Editing a minibinder against a DUF3343 domain protein

The target is a DUF3343 domain-containing protein from Dehalobacterium formicoaceticum: MTLENSYCVVIACGNTHVAMKVQKILNERGFNVFMMPTLRKIAAGCGLSIRFSSDELSNIQKSVYEMSIEPSLHQFYKVETNMGKYKVSQIG

The starting binder is: GLSQKELAKLALKILNGEADDDEVKIYFVYYYAYSLINSLSKESRKKFFKEYGADDDDFSSKSFRVVQKKIADKYKDKPEELLKIVKAQ

The two are predicted to dock like this:
């Protein structure tokens, strides 16, 4: 392992249109995001999430905020993987 | 290869249970390629991007997607081998 623990961030989106819009805009702005089905431990939203590296968190949060989407329709979660298990915690 | 728009639509198709086995396989090869690149240290990523023929070291979105596609193409018929590499990170 190159690192002891790794984590990524996901945006749980409230509906499919929000998910597709946010993914499209973030990709157009040069962020390296990837659309994925929402993790089972995140019981919110439409079932689509946008994954990205923690290195991009600050800039992605700013970019999403500037889209002026209703806050309840995008929630940020930290996903930590340790020894084959994962932990999810909301961070925004 | 698949564009990010096509991959996003494929994720939705998988969520809805509408994707066939080949579509699921292709999606996860791109997902594992994405995961591999993001798991690499800065130094390892520079080496990896150079090896896959990316033109710059700054990890631009364009270079990231070129490398992702090349990894996905290499492992499209052997996604289990790519998953093993990802898990080893």

All structures here are computed, and every binding outcome is a prediction drawn from them rather than a measurement.

Trial 1 makes Y27D/S35W on the starting binder. Y27 lies against target F34 and hydrogen-bonds to the backbone of target M35, while S35 hydrogen-bonds to target R51. The variant is predicted to bind far less tightly than the start, and no reliable complex emerges. Aspartate probably cannot cover the aromatic surface, and tryptophan may crowd the arginine, but either edit could be responsible.

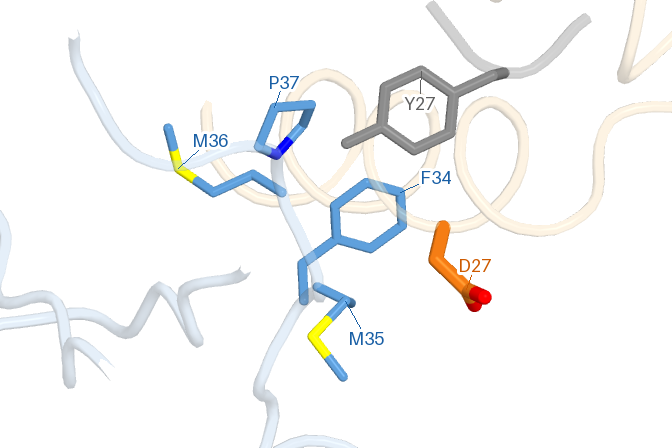
Y27D laid onto the earlier pose near target F34, M35 and M36, with the old side chain gray, the new one orange and target residues blue. Only one of the repeated predictions is pictured each time, with dashes for its possible hydrogen bonds; the text goes by what most predictions agree on, which may be fewer bonds.

Trial 2 is Y30F/F64E. Binder Y30 rests on target F34, and binder F64 on target N32. Predicted affinity falls far below the start, with no dependable placement of the binder. Trading a ring for a carboxylate seems the harsher change, though the lost tyrosine hydroxyl may also matter.

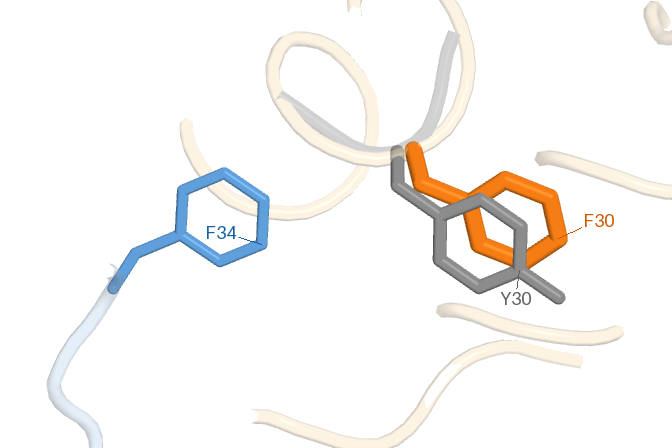
Y30F laid onto the earlier pose beside target F34.

Trial 3 makes A11G/L15I in the binder's first helix, where A11 touches target M35 and L15 meets target G47 and L48. Set against the start, the computed affinity comes out far behind, and the docking is uncertain. Glycine removes a methyl group and loosens helices, while isoleucine branches closer to the backbone, so either could spoil a close fit.

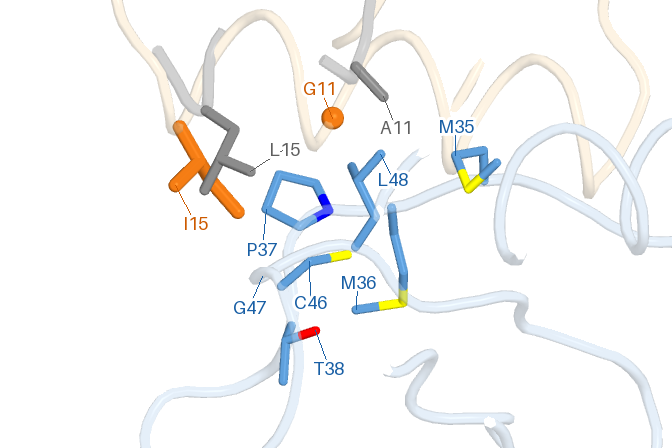
A11G/L15I laid onto the earlier pose near target M35, G47 and L48.

Trial 4 is K9R/A88V. Binder K9 only grazes target M20, and A88 has no persistent contact. Modelled recognition of the target is much poorer than at the start, and the binder finds no convincing position. The contacts do not explain so large a loss.

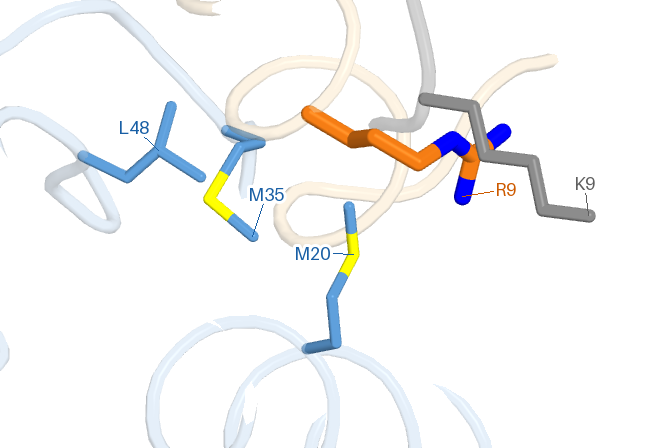
K9R laid onto the earlier pose near target M20, M35 and L48.

Trial 5 is Q4E/Y34F. Binder Q4 leans on target N27. Binder Y34 lies across target N32, V33, F34 and R51, hydrogen-bonding to the backbones of N32 and R51. In short, the prediction is much worse, with no trustworthy complex. Phenylalanine lacks the hydroxyl that likely anchors this ring, although the new charge at position 4 may contribute.

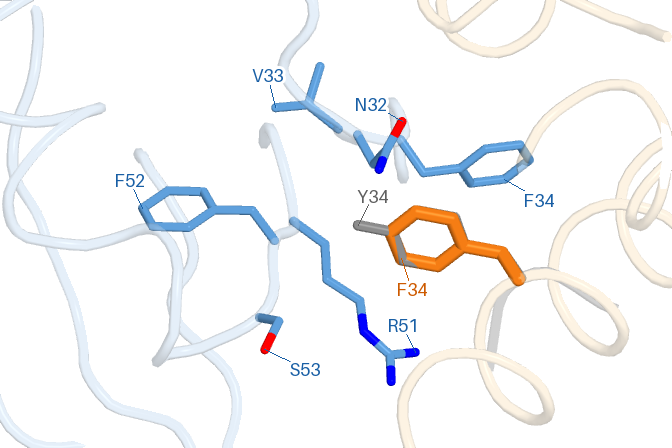
Y34F laid onto the earlier pose among target N32, V33, F34 and R51.

Trial 6 is R65M/Q89L. Binder R65 rests on target N32 and hydrogen-bonds to target N27 and the V33 backbone, while Q89 has no lasting contact. The variant is expected to bind less tightly than the start. M65 holds no stable contact, L89 brushes target M1, and binder S61 loses its hydrogen bond to target N32. Methionine has no side-chain donors, which plausibly undoes this polar patch.

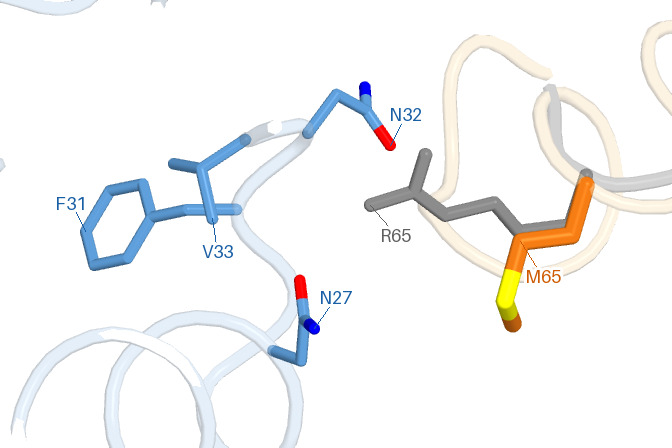
R65M near target N27, F31, N32 and V33.

Trial 7 is Y31F/S39K. Binder Y31 sits against target F34 and M36 and hydrogen-bonds to target R51, while S39 makes no regular contact. Predicted affinity rises above the start, and this becomes the best design so far. Binder F31 packs against target F34 and R51, K39 skims target T2, and binder S35 loses its hydrogen bond to R51. A plain ring against the arginine may suit this spot better than a hydroxyl, but the two edits cannot be separated.

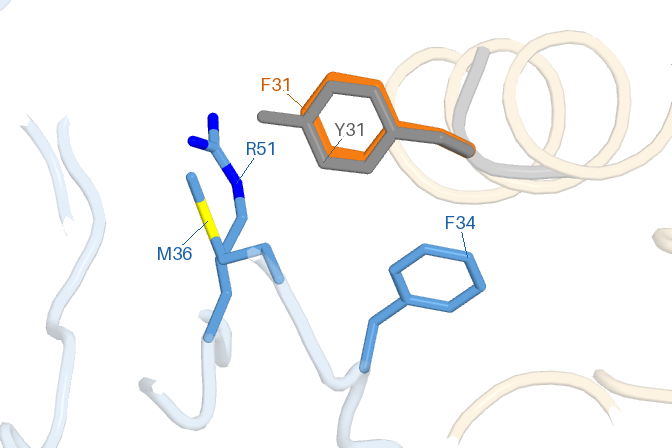
Y31F beside target F34, M36 and R51.

Trial 8 adds F64A/Q68N to that design. Binder F64 covers target N32, and Q68 just reaches target F34. Against the best design so far, computed affinity comes out far behind, without a well-defined complex. Both side chains shrink, and the space left by the phenyl ring is the likelier problem.

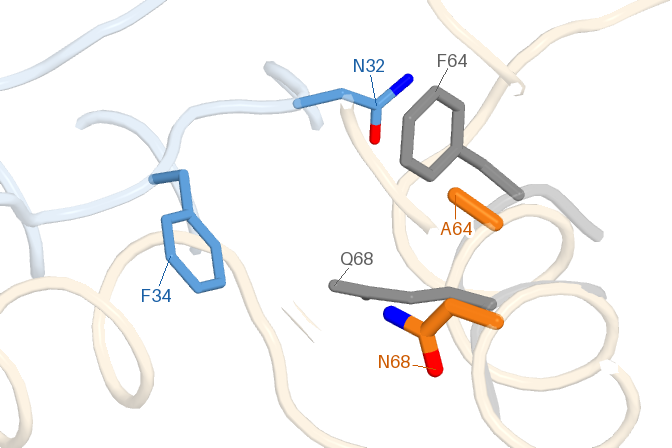
F64A/Q68N laid onto the earlier pose near target N32 and F34.

Trial 9 is F31E/Q89Y. Binder F31 contacts target F34 and R51, and Q89 lightly touches target T2 and L3. Predicted recognition is much poorer than in the best design so far, and the binder's position is unresolved. Glutamate could in principle pair with the arginine, but it probably makes a poor substitute for a ring next to target F34. The terminal edit may also play a part.

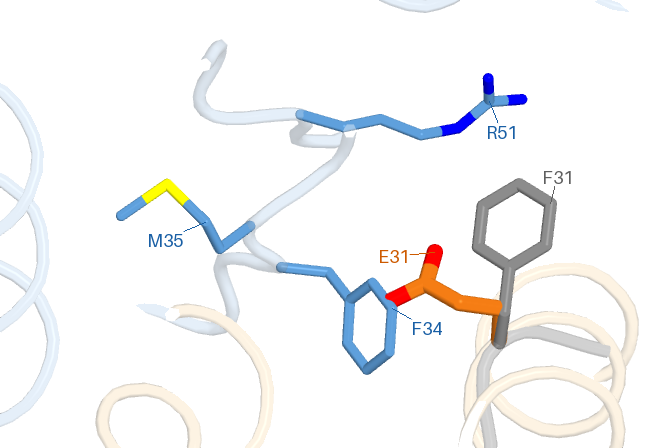
F31E laid onto the earlier pose near target F34, M35 and R51.

Trial 10 is F64H/K87R. Binder F64 rests on target N32, while K87 keeps no contact. Summed up, the prediction is far worse than for the best design so far, with no credible docking. Histidine keeps a flat ring but is smaller and more polar, which suggests that flatness alone is not enough.

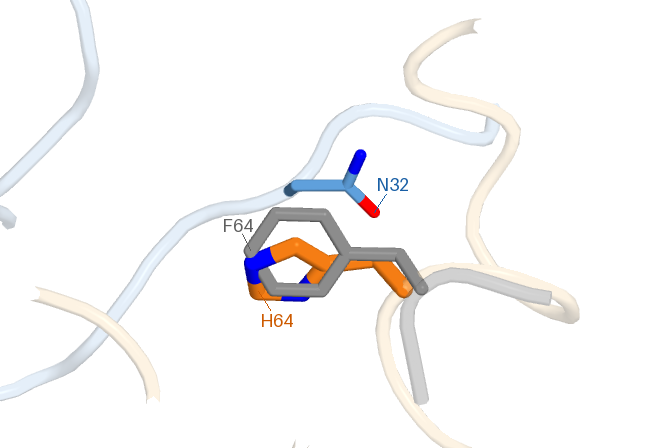
F64H laid onto the earlier pose beside target N32.

Trial 11 is Y34F/L40E. Binder Y34 still spans target N32 through F34 and R51, with its backbone hydrogen bonds, and L40 grazes target T2. The variant is predicted to bind far less tightly than the best design so far, and its placement is unreliable. Y34F has now fared badly with two different partners, strengthening the case for the hydroxyl without isolating it.

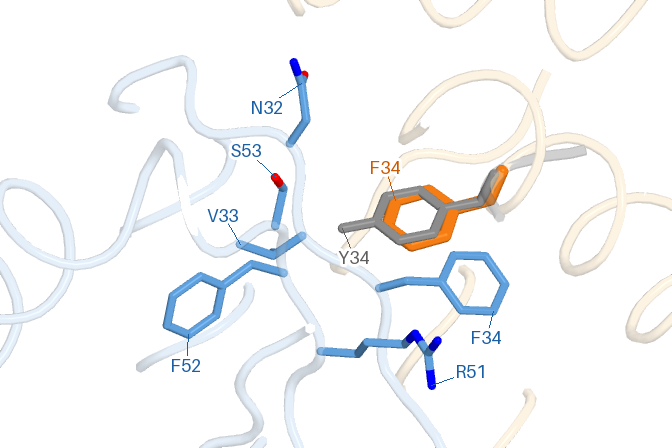
Y34F laid onto the earlier pose among target N32, V33, F34 and R51.

Trial 12 is L7A/L40K. Binder L7 lies against target F34, and L40 has only its faint contact with target T2. Computed affinity drops far below the best design so far, and no clear binding mode appears. Alanine may leave a gap beside the target's ring. However, both variants that put a charge at position 40 fare badly, so that leucine may matter too, perhaps for the binder's fold.

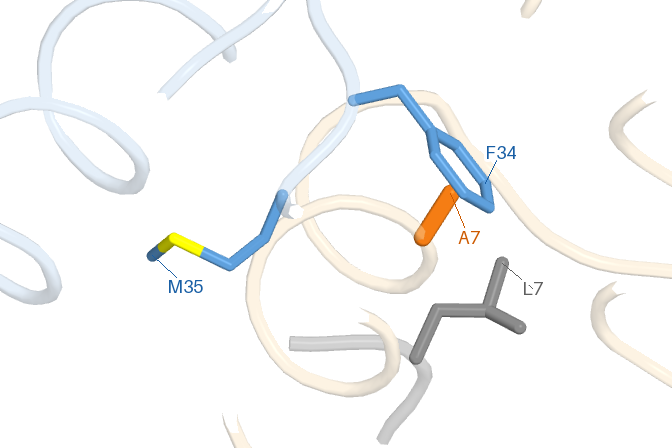
L7A laid onto the earlier pose near target F34 and M35.

Trial 13 is S35E/I71L. Neither binder residue has a consistent target contact at this stage. The predicted affinity comes out ahead, and the variant becomes the best design so far, carrying Y31F/S39K with it. E35 forms a salt bridge with target R51, while L71 remains out of contact. Binder R65 gains a hydrogen bond to the backbone of target F31, while binder L7 stops packing against target F34, and binder Y34 against target R51. The charge pair is the likeliest source of the gain, though I71L could help indirectly.

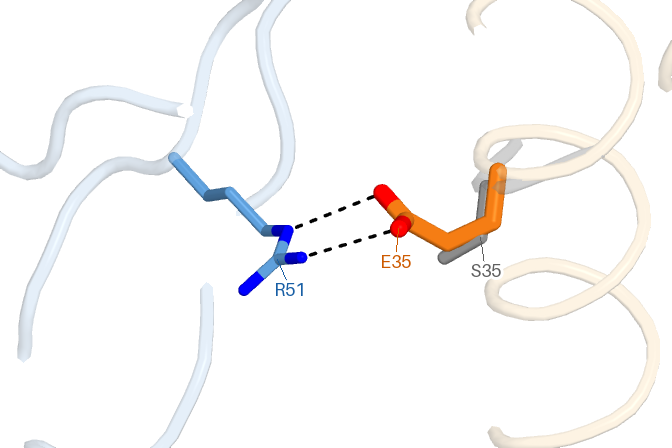
S35E beside target R51.

Trial 14 adds N38M/F64L to the updated design. Binder N38 brushes target S53, and F64 lies on target N32. Modelled recognition is much poorer than in the best design so far. M38 and L64 both contact target N32, and binder A8 picks up target M20, but binder R65 loses its hydrogen bonds to the backbones of target N27 and F31. Reshaping the packing around N32 may displace the arginine, a cost that extra nonpolar contact apparently does not repay.

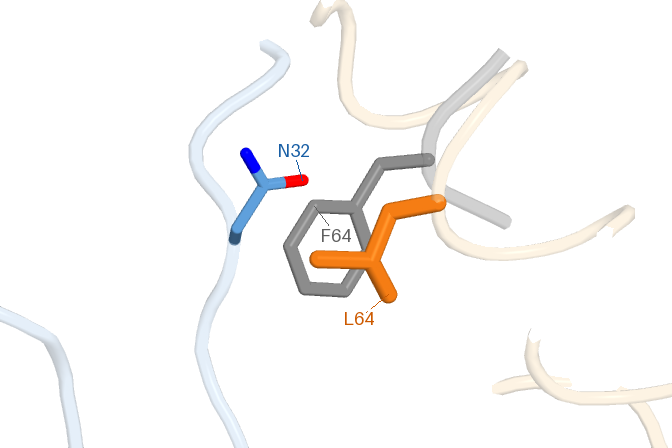
F64L beside target N32.

Trial 15 is K9M/S61A. Binder K9 just reaches target M20, and S61 sits against target G30. In a word, the prediction is neutral, and the edits are not kept. M9 packs against target M20, and A61 preserves the contact with G30. A small side chain seems sufficient at position 61, and the added methionine contact brings no evident net benefit.

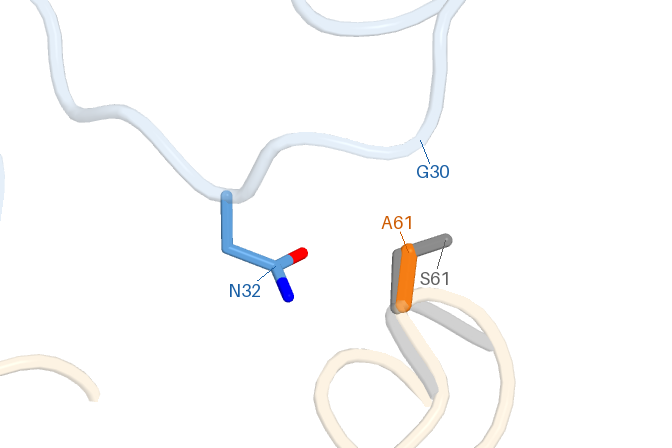
S61A near target G30 and N32.

Trial 16 is Y30F/R65K. Binder Y30 rests on target F34, and R65 hydrogen-bonds to the side chain of target N27 and the backbones of target N27 and F31. The variant is expected to bind far less tightly than the best design so far, and yields no dependable complex. Lysine keeps the charge but probably cannot reproduce arginine's spread of hydrogen bonds. Y30F also appeared in an earlier poor variant, so it remains a suspect.

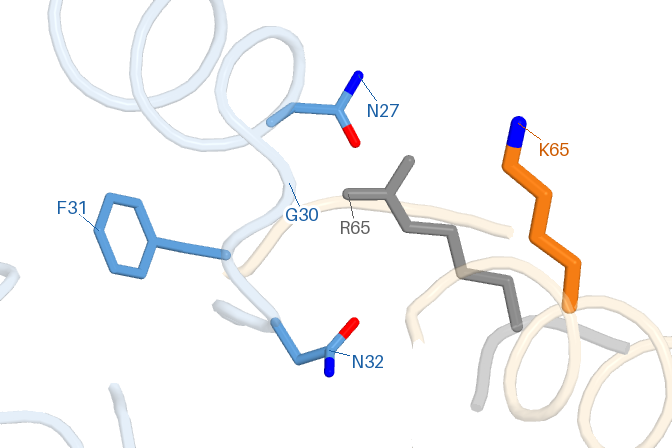
R65K laid onto the earlier pose near target N27, G30, F31 and N32.

The best design overall comes from trial 13 and carries Y31F/S35E/S39K/I71L. It is predicted to bind far better than the start, with a confidently modelled interface.

Its sequence is: GLSQKELAKLALKILNGEADDDEVKIYFVYFYAYELINKLSKESRKKFFKEYGADDDDFSSKSFRVVQKKLADKYKDKPEELLKIVKAQ

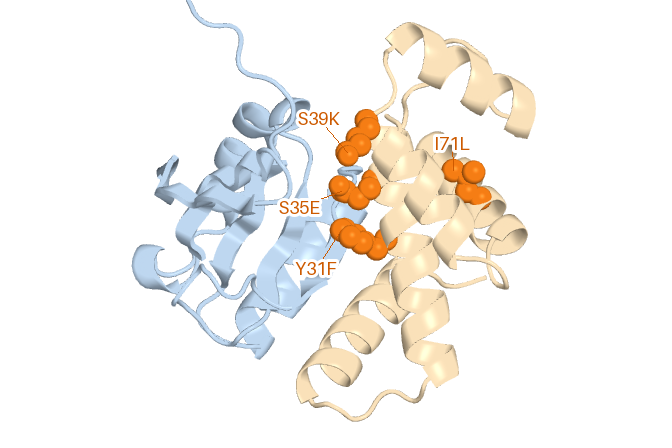
The final complex, with the target pale blue, the binder pale orange and side chains that differ from the start as orange spheres.

The predictions favor a binder that surrounds target F34 with aromatic rings, here binder Y27, Y30, F31 and Y34, with Y27 and Y34 also hydrogen-bonding to the target backbone. Target R51 appears best served by a phenyl ring at binder position 31 and a glutamate at 35. In the first helix, small A8 and A11 fit against target M35, while L12 and L15 cover the patch formed by target T16, M20, G47 and L48. Around target N27 through N32, the models favor a small residue at binder position 61, phenylalanine at 64 and arginine at 65.

The predictions argue against replacing the interface rings with acids, removing the hydroxyls of binder Y30 or Y34, substituting F64 or R65, and trimming the first helix's nonpolar side chains. Because every trial pairs two edits, these preferences are inferences, best supported where different variants at one position agree, as at binder position 64.